# Side-chain replacements in a minibinder against a DUF4168 protein

The target is a DUF4168 domain-containing protein from Flavobacteriaceae.

Target sequence: MKTFYLSLICCFTLVSSTYSQAREEKAKKKYEAEMDRKQDEYISDFLATIEVDDFQKEIITQSMKSYFEEFKNINMLQVRDVQRQELIQNLDNTHFVDLKAMVSEDTMSKIMDALKGKWKKETNREKKKRLKKEKKKNKN

Starting minibinder sequence: SNEKEKIAIIIVIILQIIYLILQYIKEKILAELDKAPAPDIGGPPPEVQAMYNEIEEINEEIEKLQEETAKTLN

Backbone model:
Amino acid sequence: MKTFYLSLICCFTLVSSTYSQAREEKAKKKYEAEMDRKQDEYISDFLATIEVDDFQKEIITQSMKSYFEEFKNINMLQVRDVQRQELIQNLDNTHFVDLKAMVSEDTMSKIMDALKGKWKKETNREKKKRLKKEKKKNKN
Amino acid sequence: SNEKEKIAIIIVIILQIIYLILQYIKEKILAELDKAPAPDIGGPPPEVQAMYNEIEEINEEIEKLQEETAKTLN
Repeated sequence: MKTFYLSLICCFTLVSSTYSQAREEKAKKKYEAEMDRKQDEYISDFLATIEVDDFQKEIITQSMKSYFEEFKNINMLQVRDVQRQELIQNLDNTHFVDLKAMVSEDTMSKIMDALKGKWKKETNREKKKRLKKEKKKNKN
Repeated sequence: SNEKEKIAIIIVIILQIIYLILQYIKEKILAELDKAPAPDIGGPPPEVQAMYNEIEEINEEIEKLQEETAKTLN
């Protein structure tokens, strides 16, 4: 009788543990999907500012996404800051060898700036200032 | 023998209470993950990484509790 109740409690905890693991995995997948969505949005916004064809945009998109994944993997390593920076520099030097052959040096420089957070989407105020400047220049 | 059975039952009850506390803490962390700020393009913020690490630590403790419970029942 008492052994039967203890066995029921143990079965309940096993089922509860399985449910908790499934919920945990769902939460991780949801968070990773949101991160991927934000990266896709950032890359799309950036690519709209450069003059490349759709084929080049797809290649650049995949290369930038692959870079972000490798960058994330390096940052998850338990290494000293100096060693981490060396790994990032090696990534920067080696990841884009094939891409560099397919795009102009100017385009590759803009890609690197975007990956390093040096590119920002133009605000509406900044856009208005730029368009006003361009309009004035064209008048002359 | 009756005394050994009573002691084993008490130990299992204590282990189940600890298990329930750990599951409660884990559920709270998972709820906080649902409310966590959106990730940056560079990856999850440190507070989100800490939540994942805490969940892993709790999972390890739960596994130990389940092993100890099975041991005590045998």

All structures and binding outcomes here are computed predictions; nothing has been measured.

## 1. Y19I

Tyr19, in the binder's first helix, lies against target Thr13 and hydrogen-bonds to the backbone of Thr13 and Ser17. Replacing it with isoleucine is predicted to boost binding, and this variant becomes the running best.

Ile19 only grazes Thr13, but other binder residues engage: Ile9 meets target Leu6, Gln16 hydrogen-bonds to Thr13, and Leu20 rests on that same threonine. Binder Gln23 loses its hydrogen bond to target Ser20. Removing the bulky ring probably lets the helices settle together more favorably.

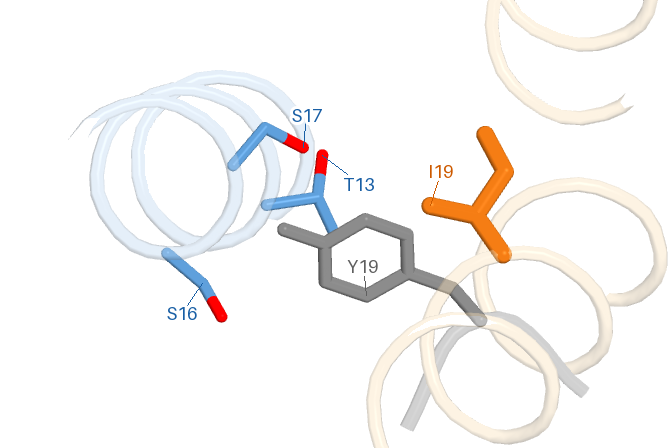
Y19I beside target Thr13, Ser16 and Ser17, with the old side chain in gray, the new one in orange and target residues in blue. Only one of the repeated predictions is pictured each time, with dashes for its possible hydrogen bonds; the description keeps to bonds found in a majority of the models.

## 2. E27R

Binder Glu27, further along the first helix, forms a salt bridge with target Arg23. Arginine here is expected to reduce affinity, so the glutamate stays.

The variant cannot be placed on the target with confidence, leaving no contacts to interpret. The likely trouble is electrostatic, since a positive side chain would now face another positive charge.

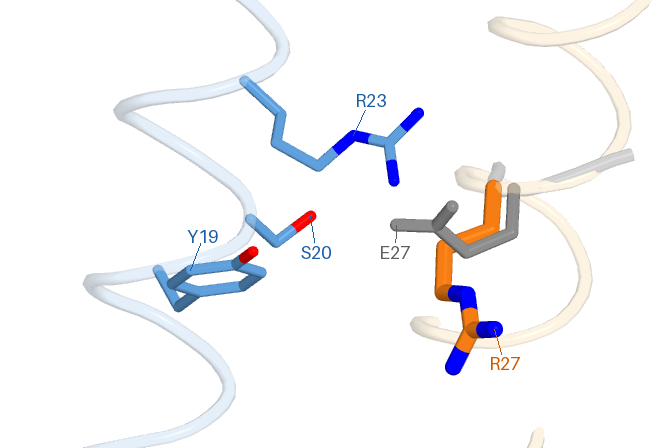
E27R with target Tyr19, Ser20 and Arg23.

## 3. Q23E

In the running best, first-helix Gln23 sits against target Ser16 and hydrogen-bonds to Ser16, Ser17 and the Thr13 backbone. With glutamate, predicted binding is about the same, and the replacement is not carried forward.

Glu23 touches target Ser17 and retains the hydrogen bond to it. The rest of the amide's network seems to be worth little, perhaps because those bonds merely replace ones made with water.

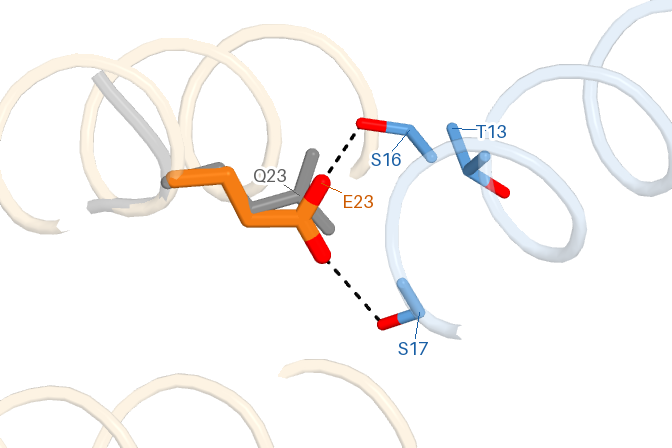
Q23E near target Thr13, Ser16 and Ser17.

## 4. N59Y

Asn59, on the binder's second helix, donates a hydrogen bond to target Glu24. Tyrosine in its place is predicted to diminish binding sharply, and the running best stands.

No reliable arrangement of the complex emerges. I suspect that the large ring cannot fit where the short amide reaches Glu24, so the replacement may both remove a hydrogen bond and crowd its neighbors.

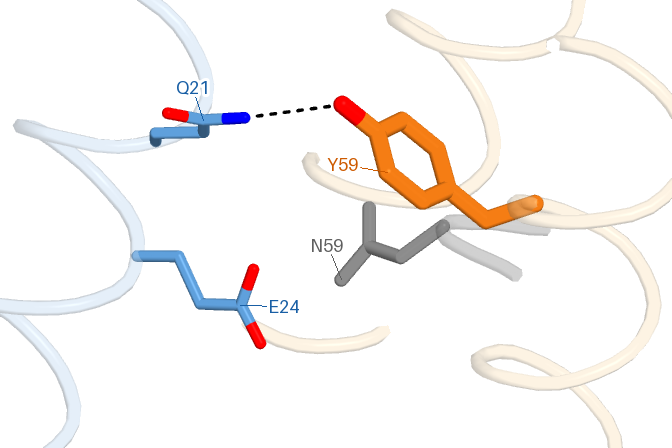
N59Y alongside target Gln21 and Glu24.

## 5. I55H

One turn earlier in the second helix, Ile55 leans on the same target Glu24. The histidine variant is expected to reduce affinity and is set aside.

Its position on the target is too uncertain to read. Isoleucine plausibly gives the carbon stem of Glu24 a nonpolar surface that a flat, polar imidazole reproduces poorly.

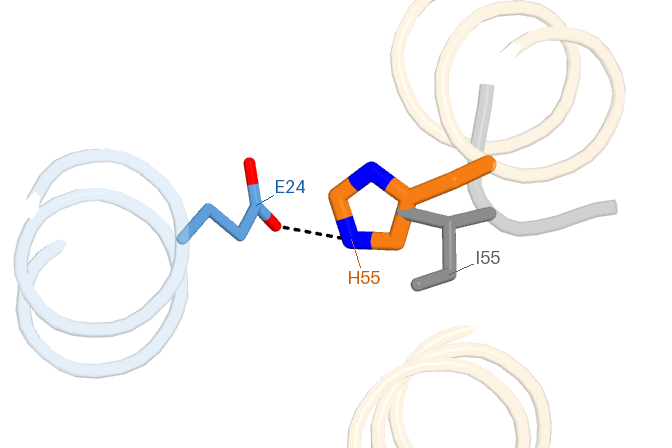
I55H next to target Glu24.

## 6. K6E + Q23L

Both replacements fall in the first helix, where Lys6 has no persistent target contact and Gln23 hydrogen-bonds to target Ser16, Ser17 and the Thr13 backbone. Together they are predicted to boost binding, and both join Y19I in the running best.

Glu6 forms a salt bridge with target Lys2, while Leu23 lies across Ser16 and Ser17 without hydrogen bonds. The charge reversal may relieve repulsion, and leucine may cover the small serines without the cost of stripping water from an amide. This variant cannot separate the two effects.

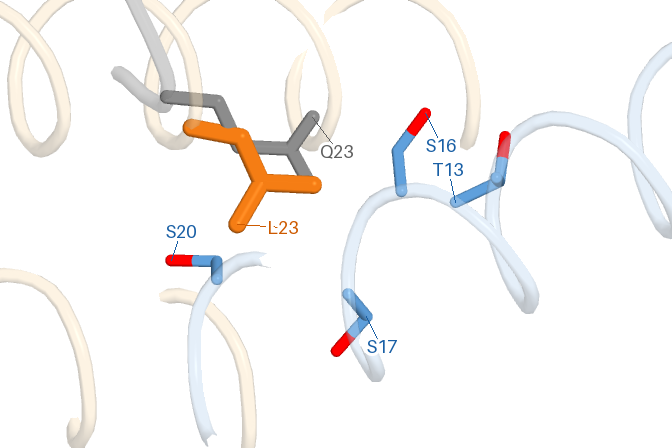
Q23L among target Thr13, Ser16, Ser17 and Ser20.

## 7. I13K

Ile13 of the binder's first helix makes a hydrophobic contact with target Ile9. Lysine is expected to leave affinity roughly unchanged, so the running best keeps isoleucine.

Lys13 just brushes target Leu6. The position probably lies at the rim of the interface, where a flexible side chain can turn its charge toward solvent.

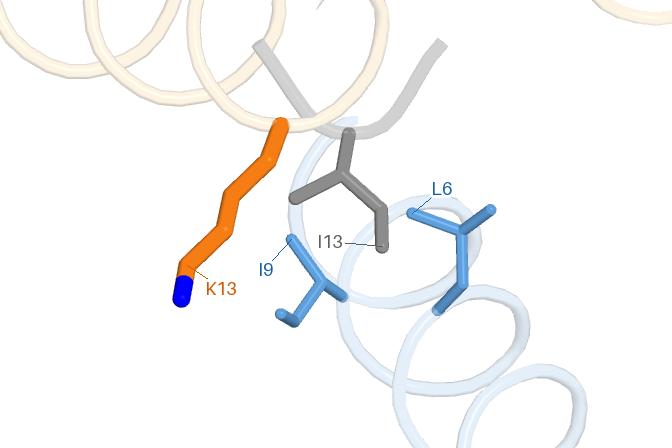
I13K with target Leu6 and Ile9.

## 8. E27W + P37L

Binder Glu27 pairs with target Arg23, and Pro37, in the loop between the binder's helices, lightly touches target Tyr31. Introducing tryptophan and leucine is predicted to diminish binding, and neither is kept.

Trp27 rests against Arg23 but cannot form the salt bridge, Leu37 skims target Lys30, and binder Pro39 loses a backbone hydrogen bond to target Lys38. Loss of the charge pair would agree with E27R, although the loop replacement may share the blame.

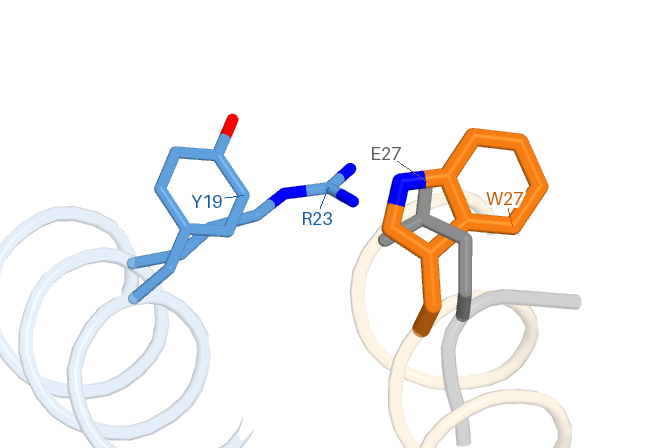
E27W beside target Tyr19 and Arg23.

## 9. N59Y + Q66V

On the second helix, Asn59 hydrogen-bonds to target Glu24, whereas Gln66 scarcely reaches target Ser17. This pair of replacements is expected to reduce affinity greatly, leaving the running best as it is.

The prediction gives no trustworthy binding geometry. N59Y alone brings a large predicted loss in variant 4, so it probably suffices to explain this one; the effect of Val66 remains unknown.

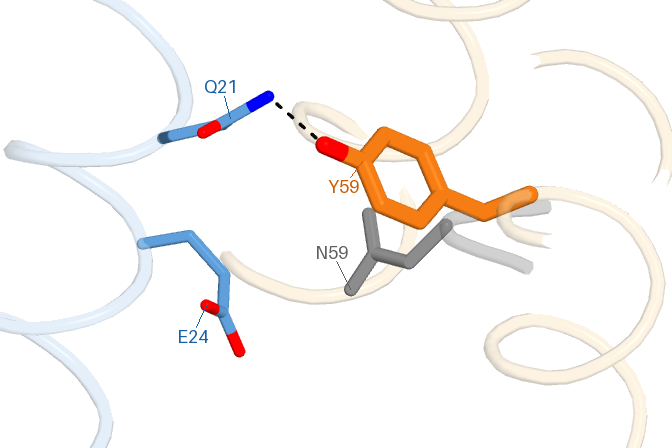
N59Y near target Gln21 and Glu24.

## 10. L30Y

Leu30, in the first helix, nestles against target Arg23 and Glu24. A tyrosine here is predicted to diminish binding, and leucine is retained.

Tyr30 contacts target Glu24 and Ala27 instead. Binder Lys26 loses its packing against target Ser20 and Glu24, and binder Asp34 loses its salt bridge to Arg23. The ring appears too large for the site, disturbing the helical turns on either side.

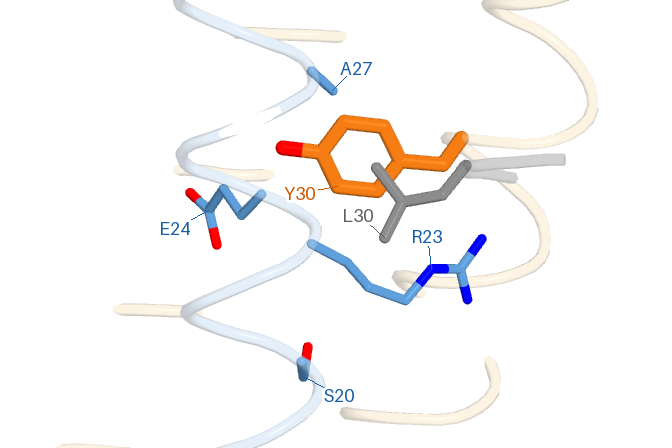
L30Y amid target Ser20, Arg23, Glu24 and Ala27.

## 11. V12L + L73P

Target Leu6 is contacted by Val12 of the binder's first helix and, marginally, by Leu73 at the end of the second. Predicted binding hardly moves with these replacements, and they are not adopted.

Leu12 keeps the Leu6 contact, while Pro73 has no lasting partner. Binder Ile9, Ile13 and Leu20 gain contacts with target Lys2, Leu6 and Ile9, respectively, but binder Gln16 loses its hydrogen bond and packing with target Thr13. These gains and losses may simply cancel.

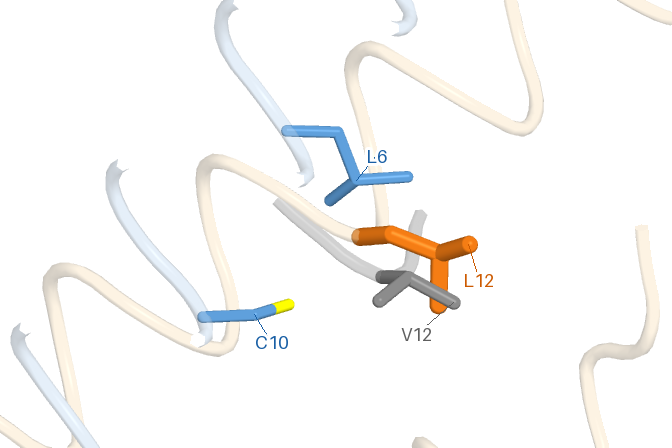
V12L with target Leu6 and Cys10.

## 12. Y52L + E67L

In the second helix, Tyr52 lies along target Lys28, and Glu67 makes no consistent target contact. Leucine at both positions leaves the expected affinity much as it is, so the running best is unchanged.

Leu52 still meets Lys28, and Leu67 stays out of the interface. Binder Lys26 and Ile41 lose packing against target Ser20 and Lys38, respectively, with no evident net cost. An aliphatic side chain may cover the stem of Lys28 about as well as a ring.

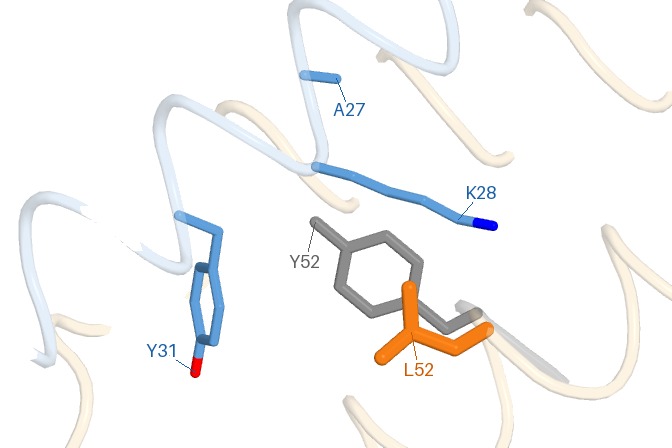
Y52L beside target Ala27, Lys28 and Tyr31.

## 13. A31Q

First-helix Ala31 makes only glancing contact with target Arg23. Glutamine is predicted neither to boost nor to diminish binding, and alanine stays.

Gln31 is just as marginal a partner for Arg23, which suggests that the added length points away from the interface.

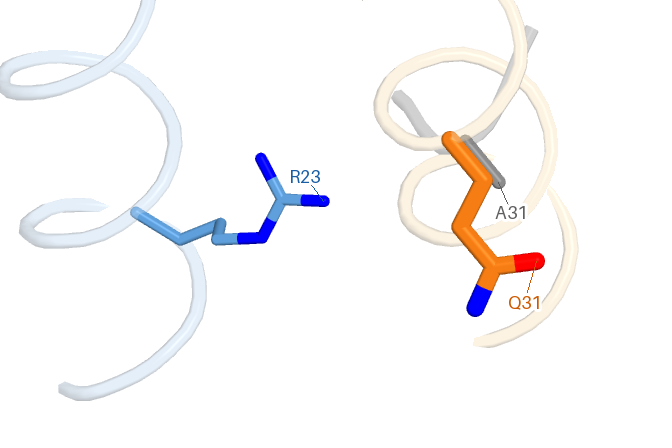
A31Q next to target Arg23.

## 14. E6Q

Binder Glu6 has formed a salt bridge with target Lys2 since variant 6. Neutralizing it to glutamine is expected to have little effect on affinity, and the running best retains glutamate.

Gln6 hardly reaches Lys2, so the bridge looks dispensable. The gain in variant 6 therefore more likely comes from Leu23, from removing the binder's Lys6, or from both.

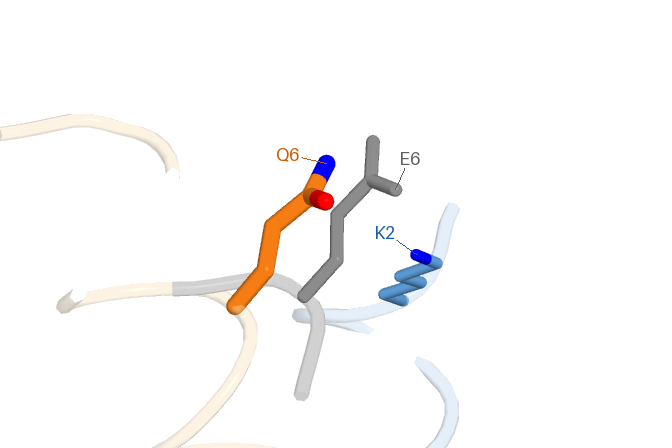
E6Q with target Lys2.

## 15. V12I + A38P

First-helix Val12 rests on target Leu6, while Ala38 in the binder's loop grazes target Tyr31 and Lys38. The double variant is predicted to bind about as well as the running best and is not taken forward.

Ile12 preserves the Leu6 contact, and Pro38 sits more fully against Lys38 without any clear benefit. Together with variant 11, this suggests that position 12 accepts several branched hydrophobic side chains.

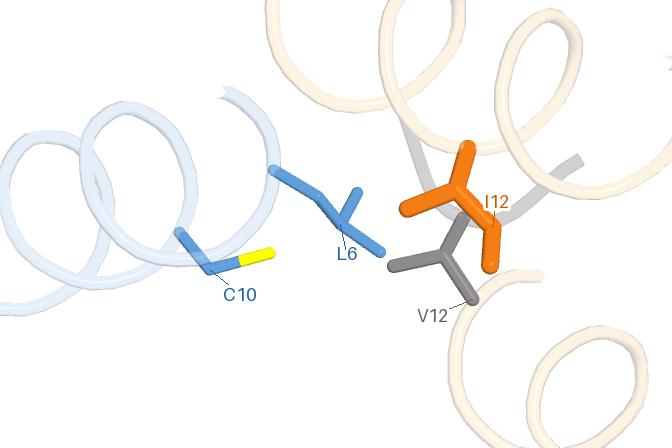
V12I near target Leu6 and Cys10.

## 16. Q16E

Gln16, in the first helix, fits against target Ile9, Cys10 and Thr13 and hydrogen-bonds to the threonine. No appreciable change in affinity is expected from glutamate, so glutamine remains.

Glu16 reproduces those contacts, and binder Ile13 and Leu20 pick up target Leu6 and Ile9, respectively. The similar shape and shared ability to accept a hydrogen bond probably matter more here than charge.

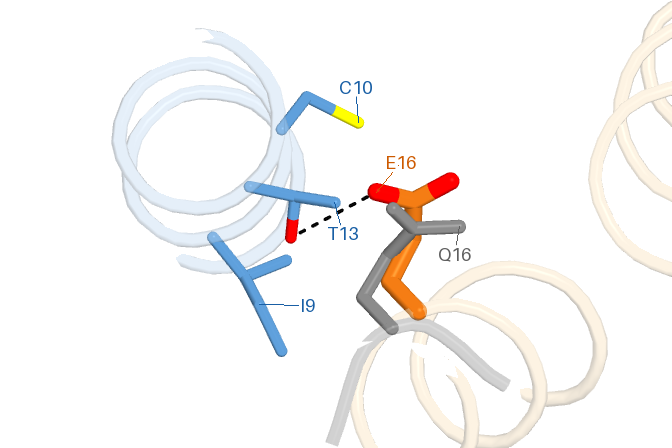
Q16E alongside target Ile9, Cys10 and Thr13.

## 17. P37D

Pro37 in the binder's loop has only a faint contact with target Tyr31. Aspartate is expected to enhance affinity, and this variant becomes the running best.

Asp37 forms a salt bridge with target Lys38 and a backbone hydrogen bond to Tyr31. Binder Glu27 gains packing against target Arg23, as does binder Leu33 against Ala27 and Lys28. In exchange, binder Lys26 stops packing against target Ser20, and Pro39 leaves target Tyr31 and Glu34.

The new charge pair likely helps, as may a more flexible backbone with a free amide hydrogen. Leucine also removes the proline in variant 8, but E27W obscures that comparison.

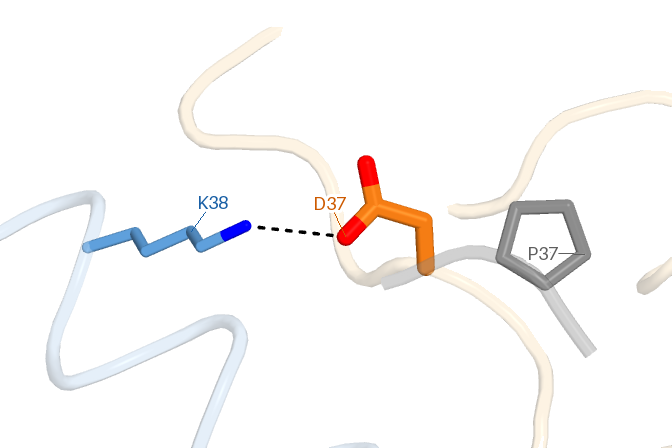
P37D beside target Lys38.

## 18. I13E + L20V

In the first helix, Ile13 now only brushes target Leu6 and Ile9, while Leu20 lies against target Phe12 and Thr13. The two replacements are predicted to leave binding essentially level, and neither is carried forward.

Glu13 and Val20 make only slight contact with target Leu6 and Thr13, respectively. Binder Ile19 loses its packing with Thr13, while Lys26 regains packing with target Ser20. The contacts do not explain why this thinner patch costs so little.

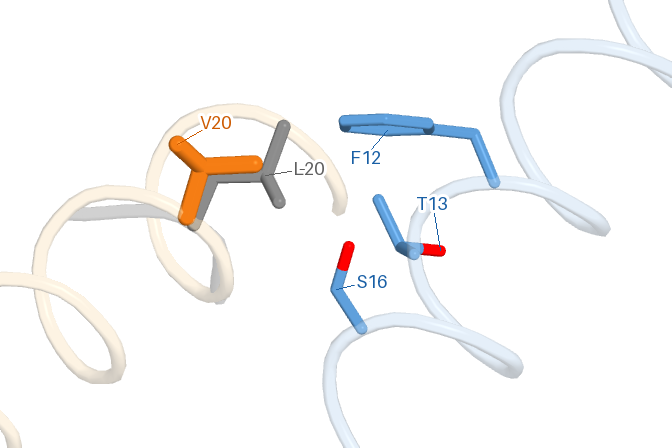
L20V with target Phe12, Thr13 and Ser16.

## The final design

The overall best is variant 17, carrying K6E + Y19I + Q23L + P37D. Together these replacements are predicted to boost binding greatly over the starting design, and the interface is modelled with confidence.

Final sequence: SNEKEEIAIIIVIILQIIILILLYIKEKILAELDKADAPDIGGPPPEVQAMYNEIEEINEEIEKLQEETAKTLN

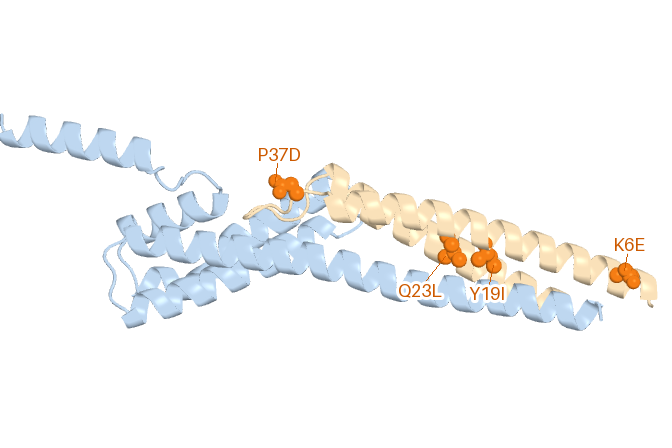
The whole final complex, with the target in pale blue, the binder in pale orange and the side chains that differ from the start as orange spheres.

## What this target wants from a binder

The predictions favor a close match of charge and size around target Arg23 and Glu24. Acidic binder residues at 27 and 34 pair with Arg23, Lys26 and the short amide of Asn59 engage Glu24, and aliphatic Leu30 and Ile55 supply the packing. Every variant predicted to diminish binding alters this cluster.

Along the target helix from Leu6 to Ser17, the favored binder face is mostly aliphatic: a branched side chain at 12, isoleucine over tyrosine at 19, and probably leucine at 23, with glutamine or glutamate at 16 to hydrogen-bond to target Thr13. In the loop, the predictions favor aspartate at 37, opposite target Lys38. Binder Ala38, Pro39, Ile41, Pro44 and Val48 cover the target's Tyr31, Met35, Tyr42 and Phe68 surface, though their preferences are largely untested.

Binder positions 13, 20, 31, 52, 67 and 73 appear to tolerate the replacements tried, and position 6 accepts glutamate or glutamine. The changes to avoid, according to the predictions, are arginine and probably tryptophan at 27, histidine at 55, and tyrosine at 30 or, above all, at 59.